# Substitutions in a nanobody against a bacterial DUF4159 domain-containing protein

The nanobody covered a surface of helices and loops on its target, a bacterial DUF4159 domain-containing protein. Helices near the target's C-terminus presented nonpolar side chains mixed with basic ones, and neighbouring loops added polar and aromatic groups. All structures and binding outcomes described here were computational estimates, and none was measured.

Target sequence: MLQGKRIISRRRFISLGLGLAAGVLFPSFKSPLSASFPQFFFTQIKYQGGEWDPNPQLLDSLMEELDLRTSIRGKKERRIITLSDPDLFFCPLLYMAGKYEFDPFTPKEKETLKRFLTYGGFLLAEDTMGVKGFGFDKSFRREINQIFPNQELTRLPPDHSVYRSFYLMETLGGRQRVNPYLEGITVDQWTPVIYSQNDLSGAWARDRFGKWINPCVPGGEPQRSSALKAGINIIVYSLASDYKKDLVHHPFIKRRLNL

Starting nanobody sequence: EVQLVESGGGLVQPGGSLRLSCAASRFIPIPLFMYWVRQAPGKGLEWVSEIDTDSGDTKYPDSVKGRFTISRDNAKNTLYLQMNSLRPEDTAVYYCAAEVFVVGPLGAEVILYRGQGTLVTVSS

Predicted complex (target, then binder):
Amino acid sequence: MLQGKRIISRRRFISLGLGLAAGVLFPSFKSPLSASFPQFFFTQIKYQGGEWDPNPQLLDSLMEELDLRTSIRGKKERRIITLSDPDLFFCPLLYMAGKYEFDPFTPKEKETLKRFLTYGGFLLAEDTMGVKGFGFDKSFRREINQIFPNQELTRLPPDHSVYRSFYLMETLGGRQRVNPYLEGITVDQWTPVIYSQNDLSGAWARDRFGKWINPCVPGGEPQRSSALKAGINIIVYSLASDYKKDLVHHPFIKRRLNL
Amino acid sequence: EVQLVESGGGLVQPGGSLRLSCAASRFIPIPLFMYWVRQAPGKGLEWVSEIDTDSGDTKYPDSVKGRFTISRDNAKNTLYLQMNSLRPEDTAVYYCAAEVFVVGPLGAEVILYRGQGTLVTVSS
Repeated sequence: MLQGKRIISRRRFISLGLGLAAGVLFPSFKSPLSASFPQFFFTQIKYQGGEWDPNPQLLDSLMEELDLRTSIRGKKERRIITLSDPDLFFCPLLYMAGKYEFDPFTPKEKETLKRFLTYGGFLLAEDTMGVKGFGFDKSFRREINQIFPNQELTRLPPDHSVYRSFYLMETLGGRQRVNPYLEGITVDQWTPVIYSQNDLSGAWARDRFGKWINPCVPGGEPQRSSALKAGINIIVYSLASDYKKDLVHHPFIKRRLNL
Repeated sequence: EVQLVESGGGLVQPGGSLRLSCAASRFIPIPLFMYWVRQAPGKGLEWVSEIDTDSGDTKYPDSVKGRFTISRDNAKNTLYLQMNSLRPEDTAVYYCAAEVFVVGPLGAEVILYRGQGTLVTVSS
């Protein structure tokens, strides 16, 4: 049986260029590559041995903000997958969260996740408990270190593009404020893994009547606003990764500058 | 809209050094790459340096490798080109450029911004 043996193919449509905008004296040179984004699916990993869905009502506020502020059209239904699902390679962003320790990934699951992240995929992970070295944090740091043994999950520098990819981030928090920063793993030219212990999705969660499920502590509603902005920034950051992975920018620049 | 403003050009003798600066007029949200390019009199544009804005990796063509150094100060939103051991063939208008990923109302765009340039003349 040849199940699961597939060439990883990740397709994103960044197209519909607006043409070259050239000034008479070359003042600025715009060559936008417009795209009609496929509908964005918020895809969440269902994993074993813990509680994989700490904030099941996370989605509506985040997708509403995405639809309102950006050209990205977000589906208001989560896609739930496992690391065994071959459709994972068509997802631009995977979300993983929890409070508790979870079972080690199988060797196949680790290889699959490594391939996904190597081919321009992106992982947002959250420890919703927010205790270093305990629970989800312990398990996640173990697993991600085995997947990327030559990179460490460390604090992102304050000038990292994720803090400014759409909004200029002034503060950072979620349902809680364990760290005023995000952590990540940077591989070559991009950060395919971003990790939060602030429970961003806990700040996004609304009940069916539109009421926020959780207060944000200590910063209140301004902190919730920062959590929503972080979500948008992370989504936008994840979409830029495929462009860099293509490594075609030198021919692209030559064509555009040779007007 | 981002505007890039180069400065630091001028007249310099062969073997001399010059440092070019490029200041952005406003914040650049996701700069994927930044560049220096040049245009010698009567010639087309020539790429002379590249920096990856996240990794800090740099690239140079053979014509300038070892003599030119691109660098970036994110806090000041400024790109630099240190030019050493200048030669007469380095005479050109030097432009900075930024390749920027932007999500807007019409879709995702990769926009290449370029400044108006600064003249470097290498002559005895």

Numbering ran sequentially along each chain, without an antibody scheme. Each step made one or more substitutions in the binder and was compared with the parent sequence, the best design up to that point. Substitutions were carried forward only where stated.

Step 1. Ile30Val + Gly104Tyr changed a CDR1 residue that rested against target Ser165 and Val236, and a CDR3 glycine whose backbone hydrogen-bonded to target Ser71. The pair was predicted to be harmful. No reliable pose emerged. A shorter side chain at 30 or crowding at 104 could have been responsible.

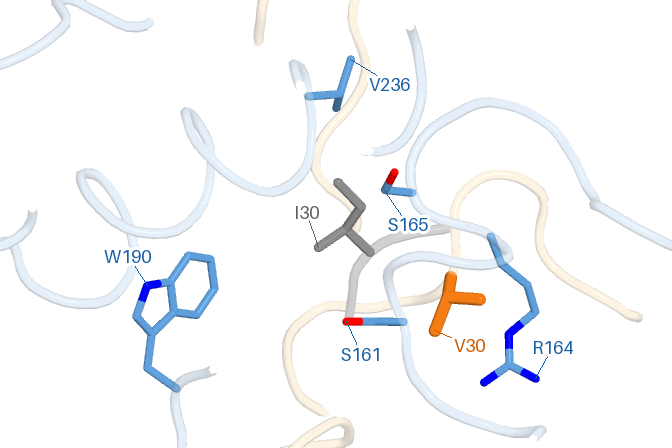
Ile30Val, with the old side chain in gray, the new one in orange, and target residues including Ser165, Trp190 and Val236 in blue. Throughout, dashed lines are the polar contacts of just the one model drawn; some don't hold up in repeat predictions, and the text doesn't count them.

Step 2. Pro31Ser + Ser55Tyr altered two peripheral residues: the CDR1 proline grazed target Ser161 and Arg164, and the CDR2 serine grazed target Asp188 and Gln189. The modelled interface deteriorated. The binder could not be placed with confidence, and such light contacts did not explain the loss.

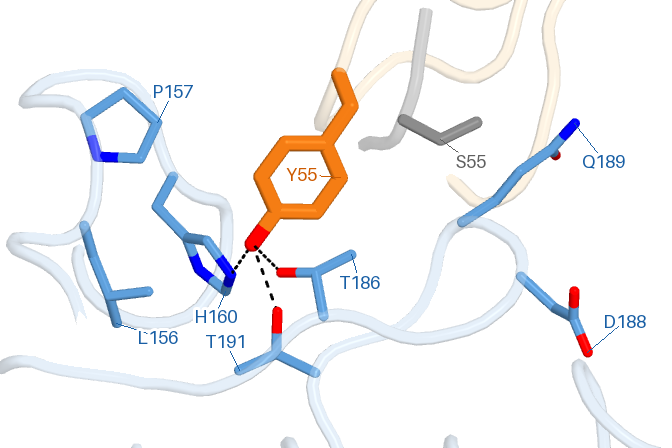
Ser55Tyr near target His160, Asp188 and Gln189.

Step 3. Leu32Trp enlarged a CDR1 residue that lay against target Trp190, Tyr243 and Lys244, with a backbone hydrogen bond to that lysine. The modelled interaction got weaker, and the pose became uncertain. An indole was probably too bulky for the space that leucine occupied.

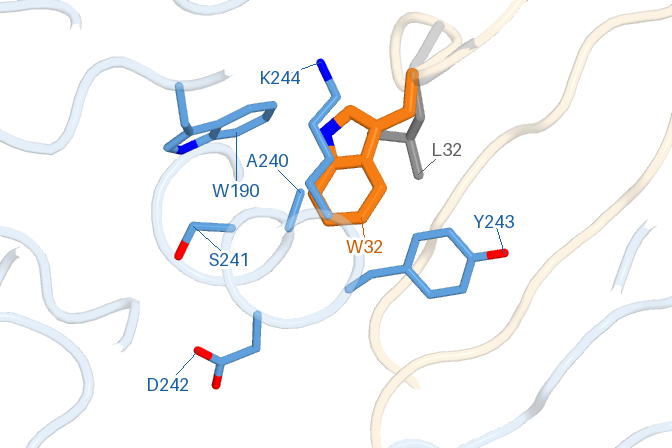
Leu32Trp laid onto the parent's pose, among target Trp190, Tyr243 and Lys244.

Step 4. Ile111Leu moved the branch point of a CDR3 side chain that had no consistent contact with the target. It was predicted to be deleterious and gave no dependable pose. The contacts offered no explanation, although β-branching may have helped shape the loop.

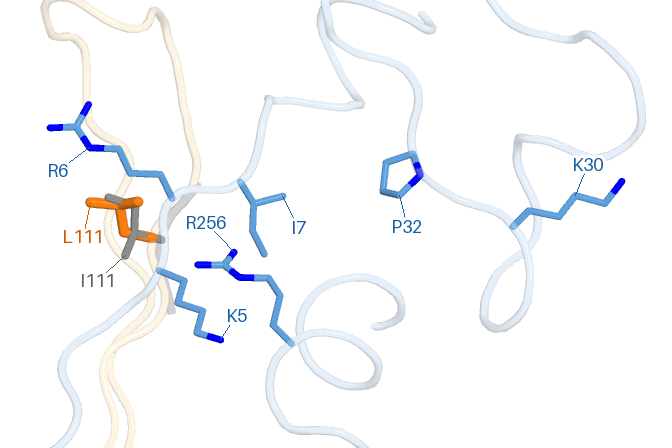
Ile111Leu with target Lys30, Pro32 and Arg256.

Step 5. Ile30Ser put a small polar group where the CDR1 isoleucine met target Ser165 and Val236. The modelled interface deteriorated, leaving no well-defined pose. This suggested that position 30 needed nonpolar bulk, a reading also compatible with the valine variant in step 1.

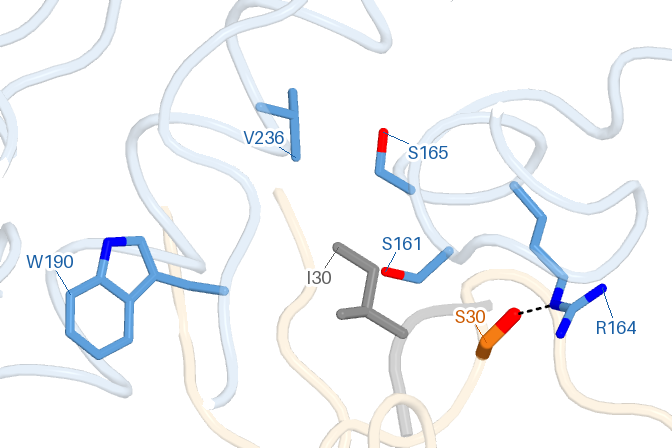
Ile30Ser beside target Ser161, Ser165 and Val236.

Step 6. Glu99Asp shortened a CDR3 acid that only brushed target His249 and Ile253. The substitution was predicted to be beneficial and entered the parent sequence. In a shifted pose, Asp99 lay against target Leu247 and formed a salt bridge with target Arg256, while binder framework Val37 reached target Ile253. The shorter side chain probably held its carboxylate in a better place for pairing with the arginine.

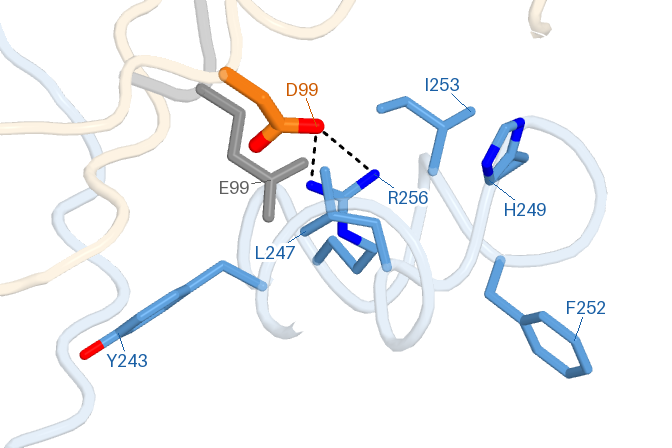
Glu99Asp among target Leu247, His249, Ile253 and Arg256.

Step 7. Ala108Tyr added a ring to a CDR3 residue that touched target Tyr243 and hydrogen-bonded to it through the backbone. The modelled interaction weakened. No trustworthy pose was obtained, but a large side chain may have prevented the close approach that alanine allowed.

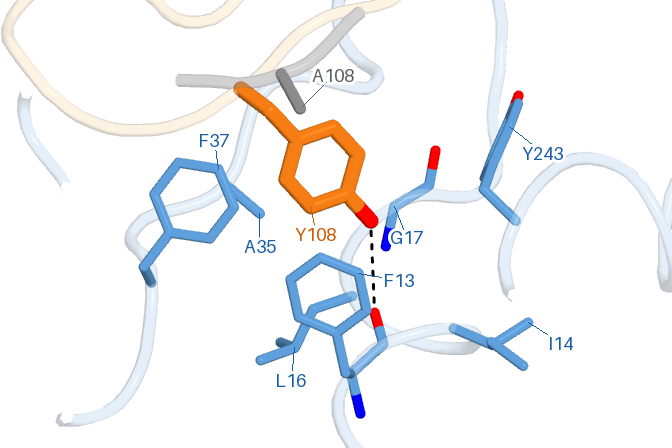
Ala108Tyr near target Ala35, Phe37 and Tyr243.

Step 8. Pro29Asp introduced a charge in CDR1, where the proline now only skimmed target Ser161, Arg164 and Ser165. It was predicted to be strongly deleterious, and the binder's placement was unresolved. Despite the nearby arginine, the carboxylate may have lost its surrounding water without finding a partner.

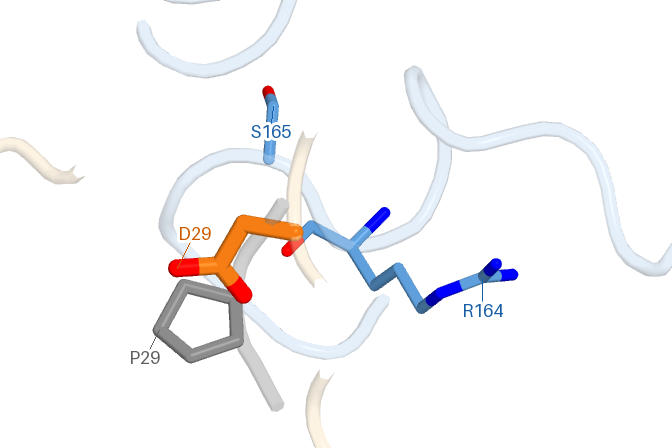
Pro29Asp beside target Arg164 and Ser165.

Step 9. Phe27Tyr + Val110Leu changed a CDR1 ring resting on target Leu168 and a CDR3 valine touching target Tyr243 and Leu247. The modelled interface improved, and both substitutions were kept. Tyr27 stayed on target Leu168, while Leu110 met target Phe252 and made a backbone hydrogen bond to target Arg256. As the pose moved, binder Leu32 gained contact with target Tyr243, and binder Glu50 traded a hydrogen bond to target His249 for contact with target Pro251. Leucine's longer reach was a plausible cause, but neither substitution was tested alone.

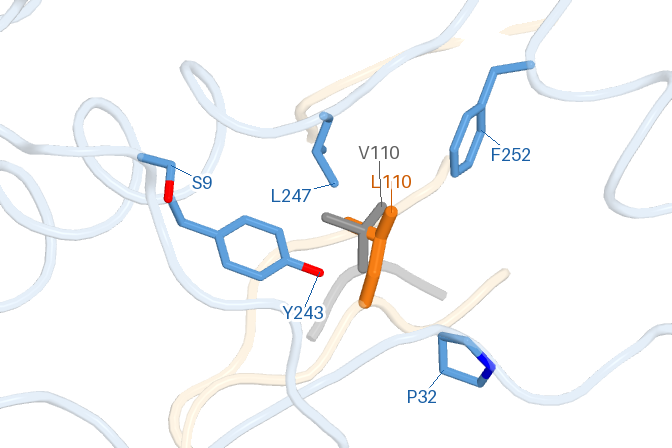
Val110Leu among target Tyr243, Leu247 and Phe252.

Step 10. Asp52Gly removed the CDR2 carboxylate that formed a salt bridge with target Lys244. The modelled interaction got much weaker, with no reliable pose. Loss of the charge pair was the likeliest reason, perhaps compounded by a more flexible loop.

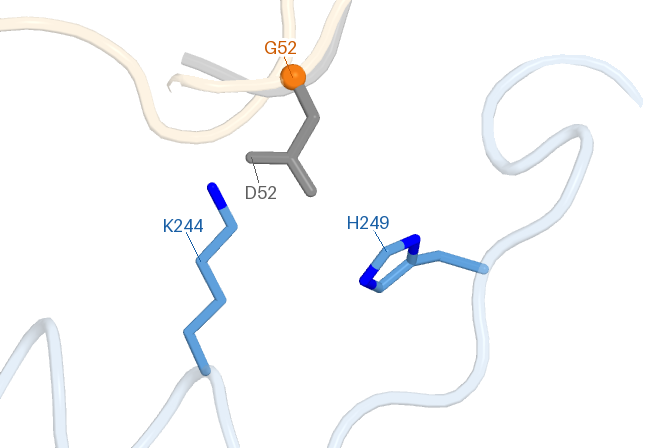
Asp52Gly laid onto the parent's pose, with target Lys244 and His249.

Step 11. Phe33Trp enlarged a CDR1 ring that lay against target Lys244 and Phe252. This was predicted to be helpful and was carried forward. The pose adjusted so that Trp33 contacted target Lys244 and Leu247, while binder Glu50 and Lys59 left target Pro251 and His250, respectively. The broader indole probably covered the leucine and the lysine's aliphatic stem more effectively.

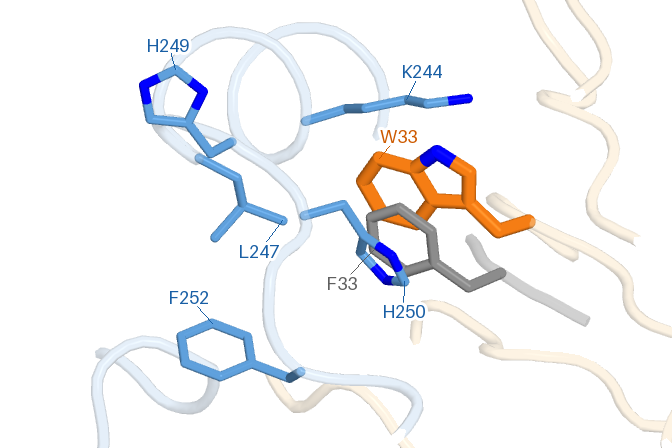
Phe33Trp beside target Lys244, Leu247 and Phe252.

Step 12. Pro29Gly + Glu50Leu replaced the CDR1 proline, then resting on target Ser165, and a CDR2 acid left without a steady partner. The modelled interaction got stronger, and both joined the parent sequence. In the new pose, the Gly29 backbone hydrogen-bonded with target Arg164, and Leu50 met target Leu257. CDR1 also rearranged: binder Arg26 bonded to the backbone of target Met169, binder Tyr27 moved from target Leu168 to Arg164, and binder Ile28 reached target Phe166. Glycine offered flexibility and an amide hydrogen without the charged side chain tried in step 8, and leucine suited a nonpolar neighbour. Either or both could have produced the gain.

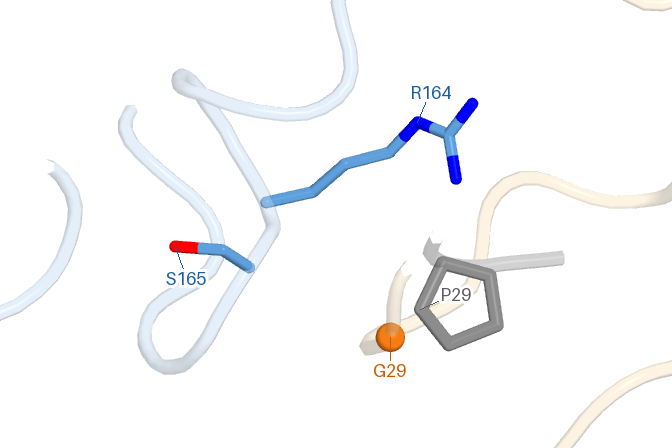
Pro29Gly with target Arg164 and Ser165.

Step 13. Trp33Tyr + Ala108Ile altered two well-connected residues. The CDR1 tryptophan now spanned target Lys244, Leu247, Val248, Ile253 and Leu257, and the CDR3 alanine touched target Phe37 and Tyr243 while pairing backbones with target Ala35. The modelled interface deteriorated sharply. In the shifted pose, Tyr33 no longer reached target Val248 or Leu257, and Ile108 lay against target Pro38 and Tyr243 without the backbone bond. Binder Phe101 and Val103 also lost target Phe37. Both the smaller ring and a displaced CDR3 may have contributed.

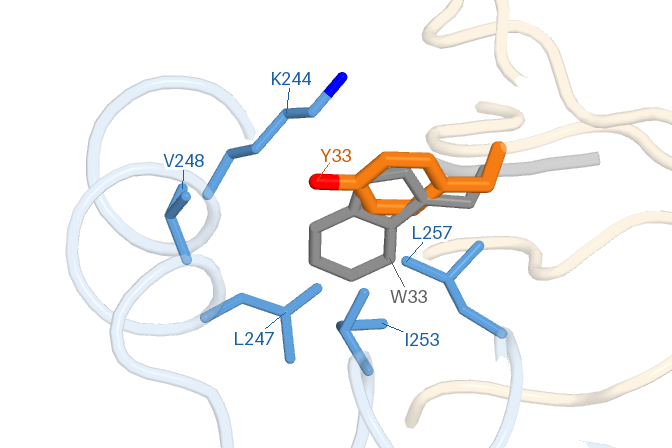
Trp33Tyr among target Lys244, Leu247, Val248, Ile253 and Leu257.

Step 14. Asp52Tyr exchanged the CDR2 partner of target Lys244 for a neutral ring. It was predicted to be harmful. The salt bridge disappeared, and Tyr52 made only glancing contact with target Gln189 and Val248. Binder Trp33 also lost target Lys244, and binder Leu110 no longer rested on target Tyr243. Together with step 10, this pointed to a need for the negative charge.

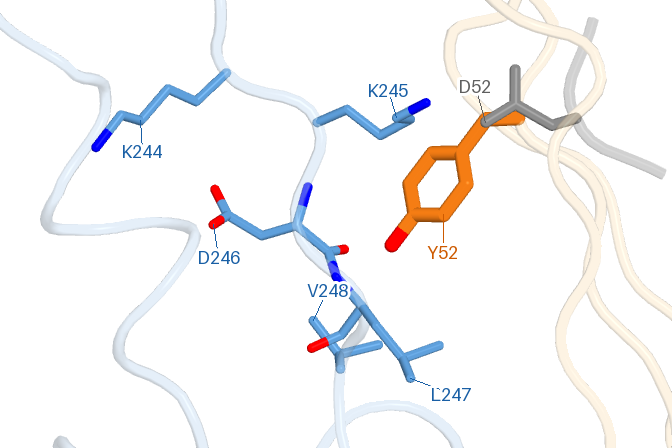
Asp52Tyr near target Lys244, Leu247 and Val248.

Step 15. Tyr27Leu removed the CDR1 ring that lay against target Arg164. The change was predicted to be neutral, so the parent sequence kept tyrosine. Leu27 scarcely reached the arginine, and binder Arg26 lost target Leu168 and Met169. New interactions in the shifted pose may have compensated, including a backbone hydrogen bond from binder Ala24 to target Arg164 and a salt bridge between binder Glu109 and target Lys30.

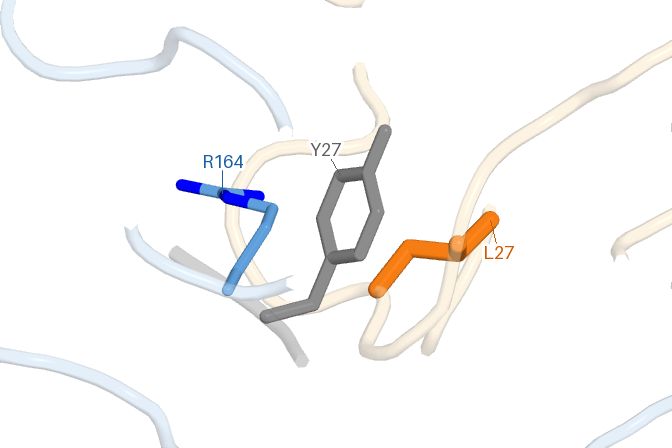
Tyr27Leu beside target Arg164.

Step 16. Trp33Met + Glu109Tyr replaced the CDR1 indole covering the target patch from Lys244 to Leu257, and a CDR3 acid at the fringe of target Leu33, Ser34 and Tyr243. The modelled interaction became far weaker. The pose changed, leaving Met33 without a stable contact and Tyr109 against target Pro32. Binder Val103 lost target Phe166, and binder Ala108 lost its bond to target Ala35. Removing the indole plausibly mattered, but its effect could not be separated from that of Tyr109.

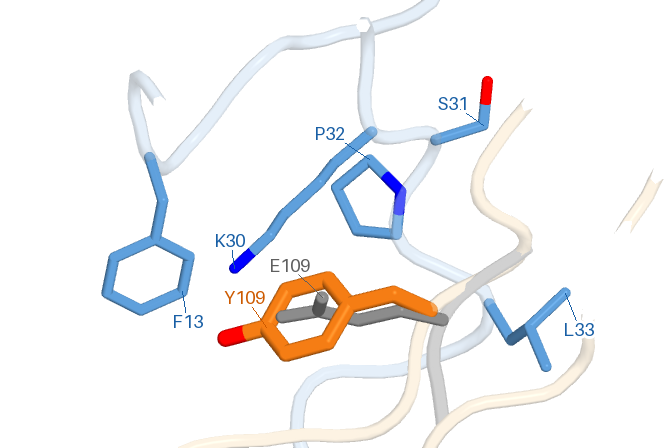
Glu109Tyr, with the old binder laid onto the new pose, near target Lys30, Pro32 and Leu33.

The best design overall came from step 12 and carried Phe27Tyr + Pro29Gly + Phe33Trp + Glu50Leu + Glu99Asp + Val110Leu. Its interface was modelled with confidence and was predicted to be far better than that of the start.

Final nanobody sequence: EVQLVESGGGLVQPGGSLRLSCAASRYIGIPLWMYWVRQAPGKGLEWVSLIDTDSGDTKYPDSVKGRFTISRDNAKNTLYLQMNSLRPEDTAVYYCAADVFVVGPLGAELILYRGQGTLVTVSS

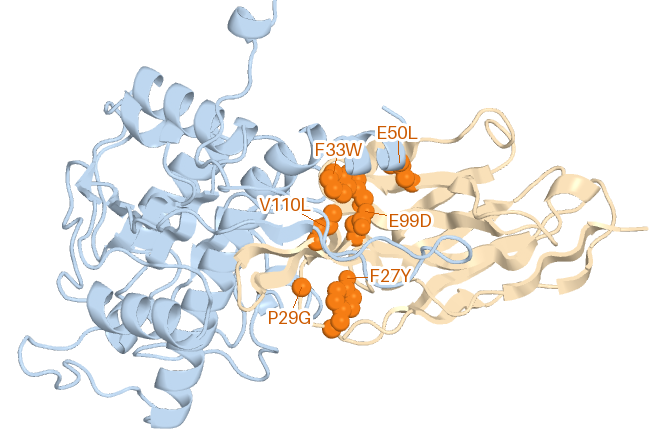
The whole final complex, with the target in pale blue, the binder in pale orange and the side chains that differ from the start as orange spheres.

Against this target, the predictions favored nonpolar coverage of the C-terminal helices, flanked by two salt bridges: binder Asp52 with target Lys244, and binder Asp99 with target Arg256. The coverage came from a broad tryptophan at binder position 33 and medium-sized aliphatic side chains at 30, 32, 50 and 110. Binder Phe101 and Val103 extended it around target Phe37. The favored design also had small residues where the two backbones met, with binder Gly29 at target Arg164 and binder Ala108 at target Ala35. Binder position 27 accepted either tyrosine or leucine.

In the binder, the predictions disfavored removing the acid at 52 and introducing aspartate at 29, serine at 30, tryptophan at 32, tyrosine at 108 or leucine at 111. Replacing Trp33 with something smaller also looked costly, although that evidence came from paired substitutions and from the gain of tryptophan over phenylalanine.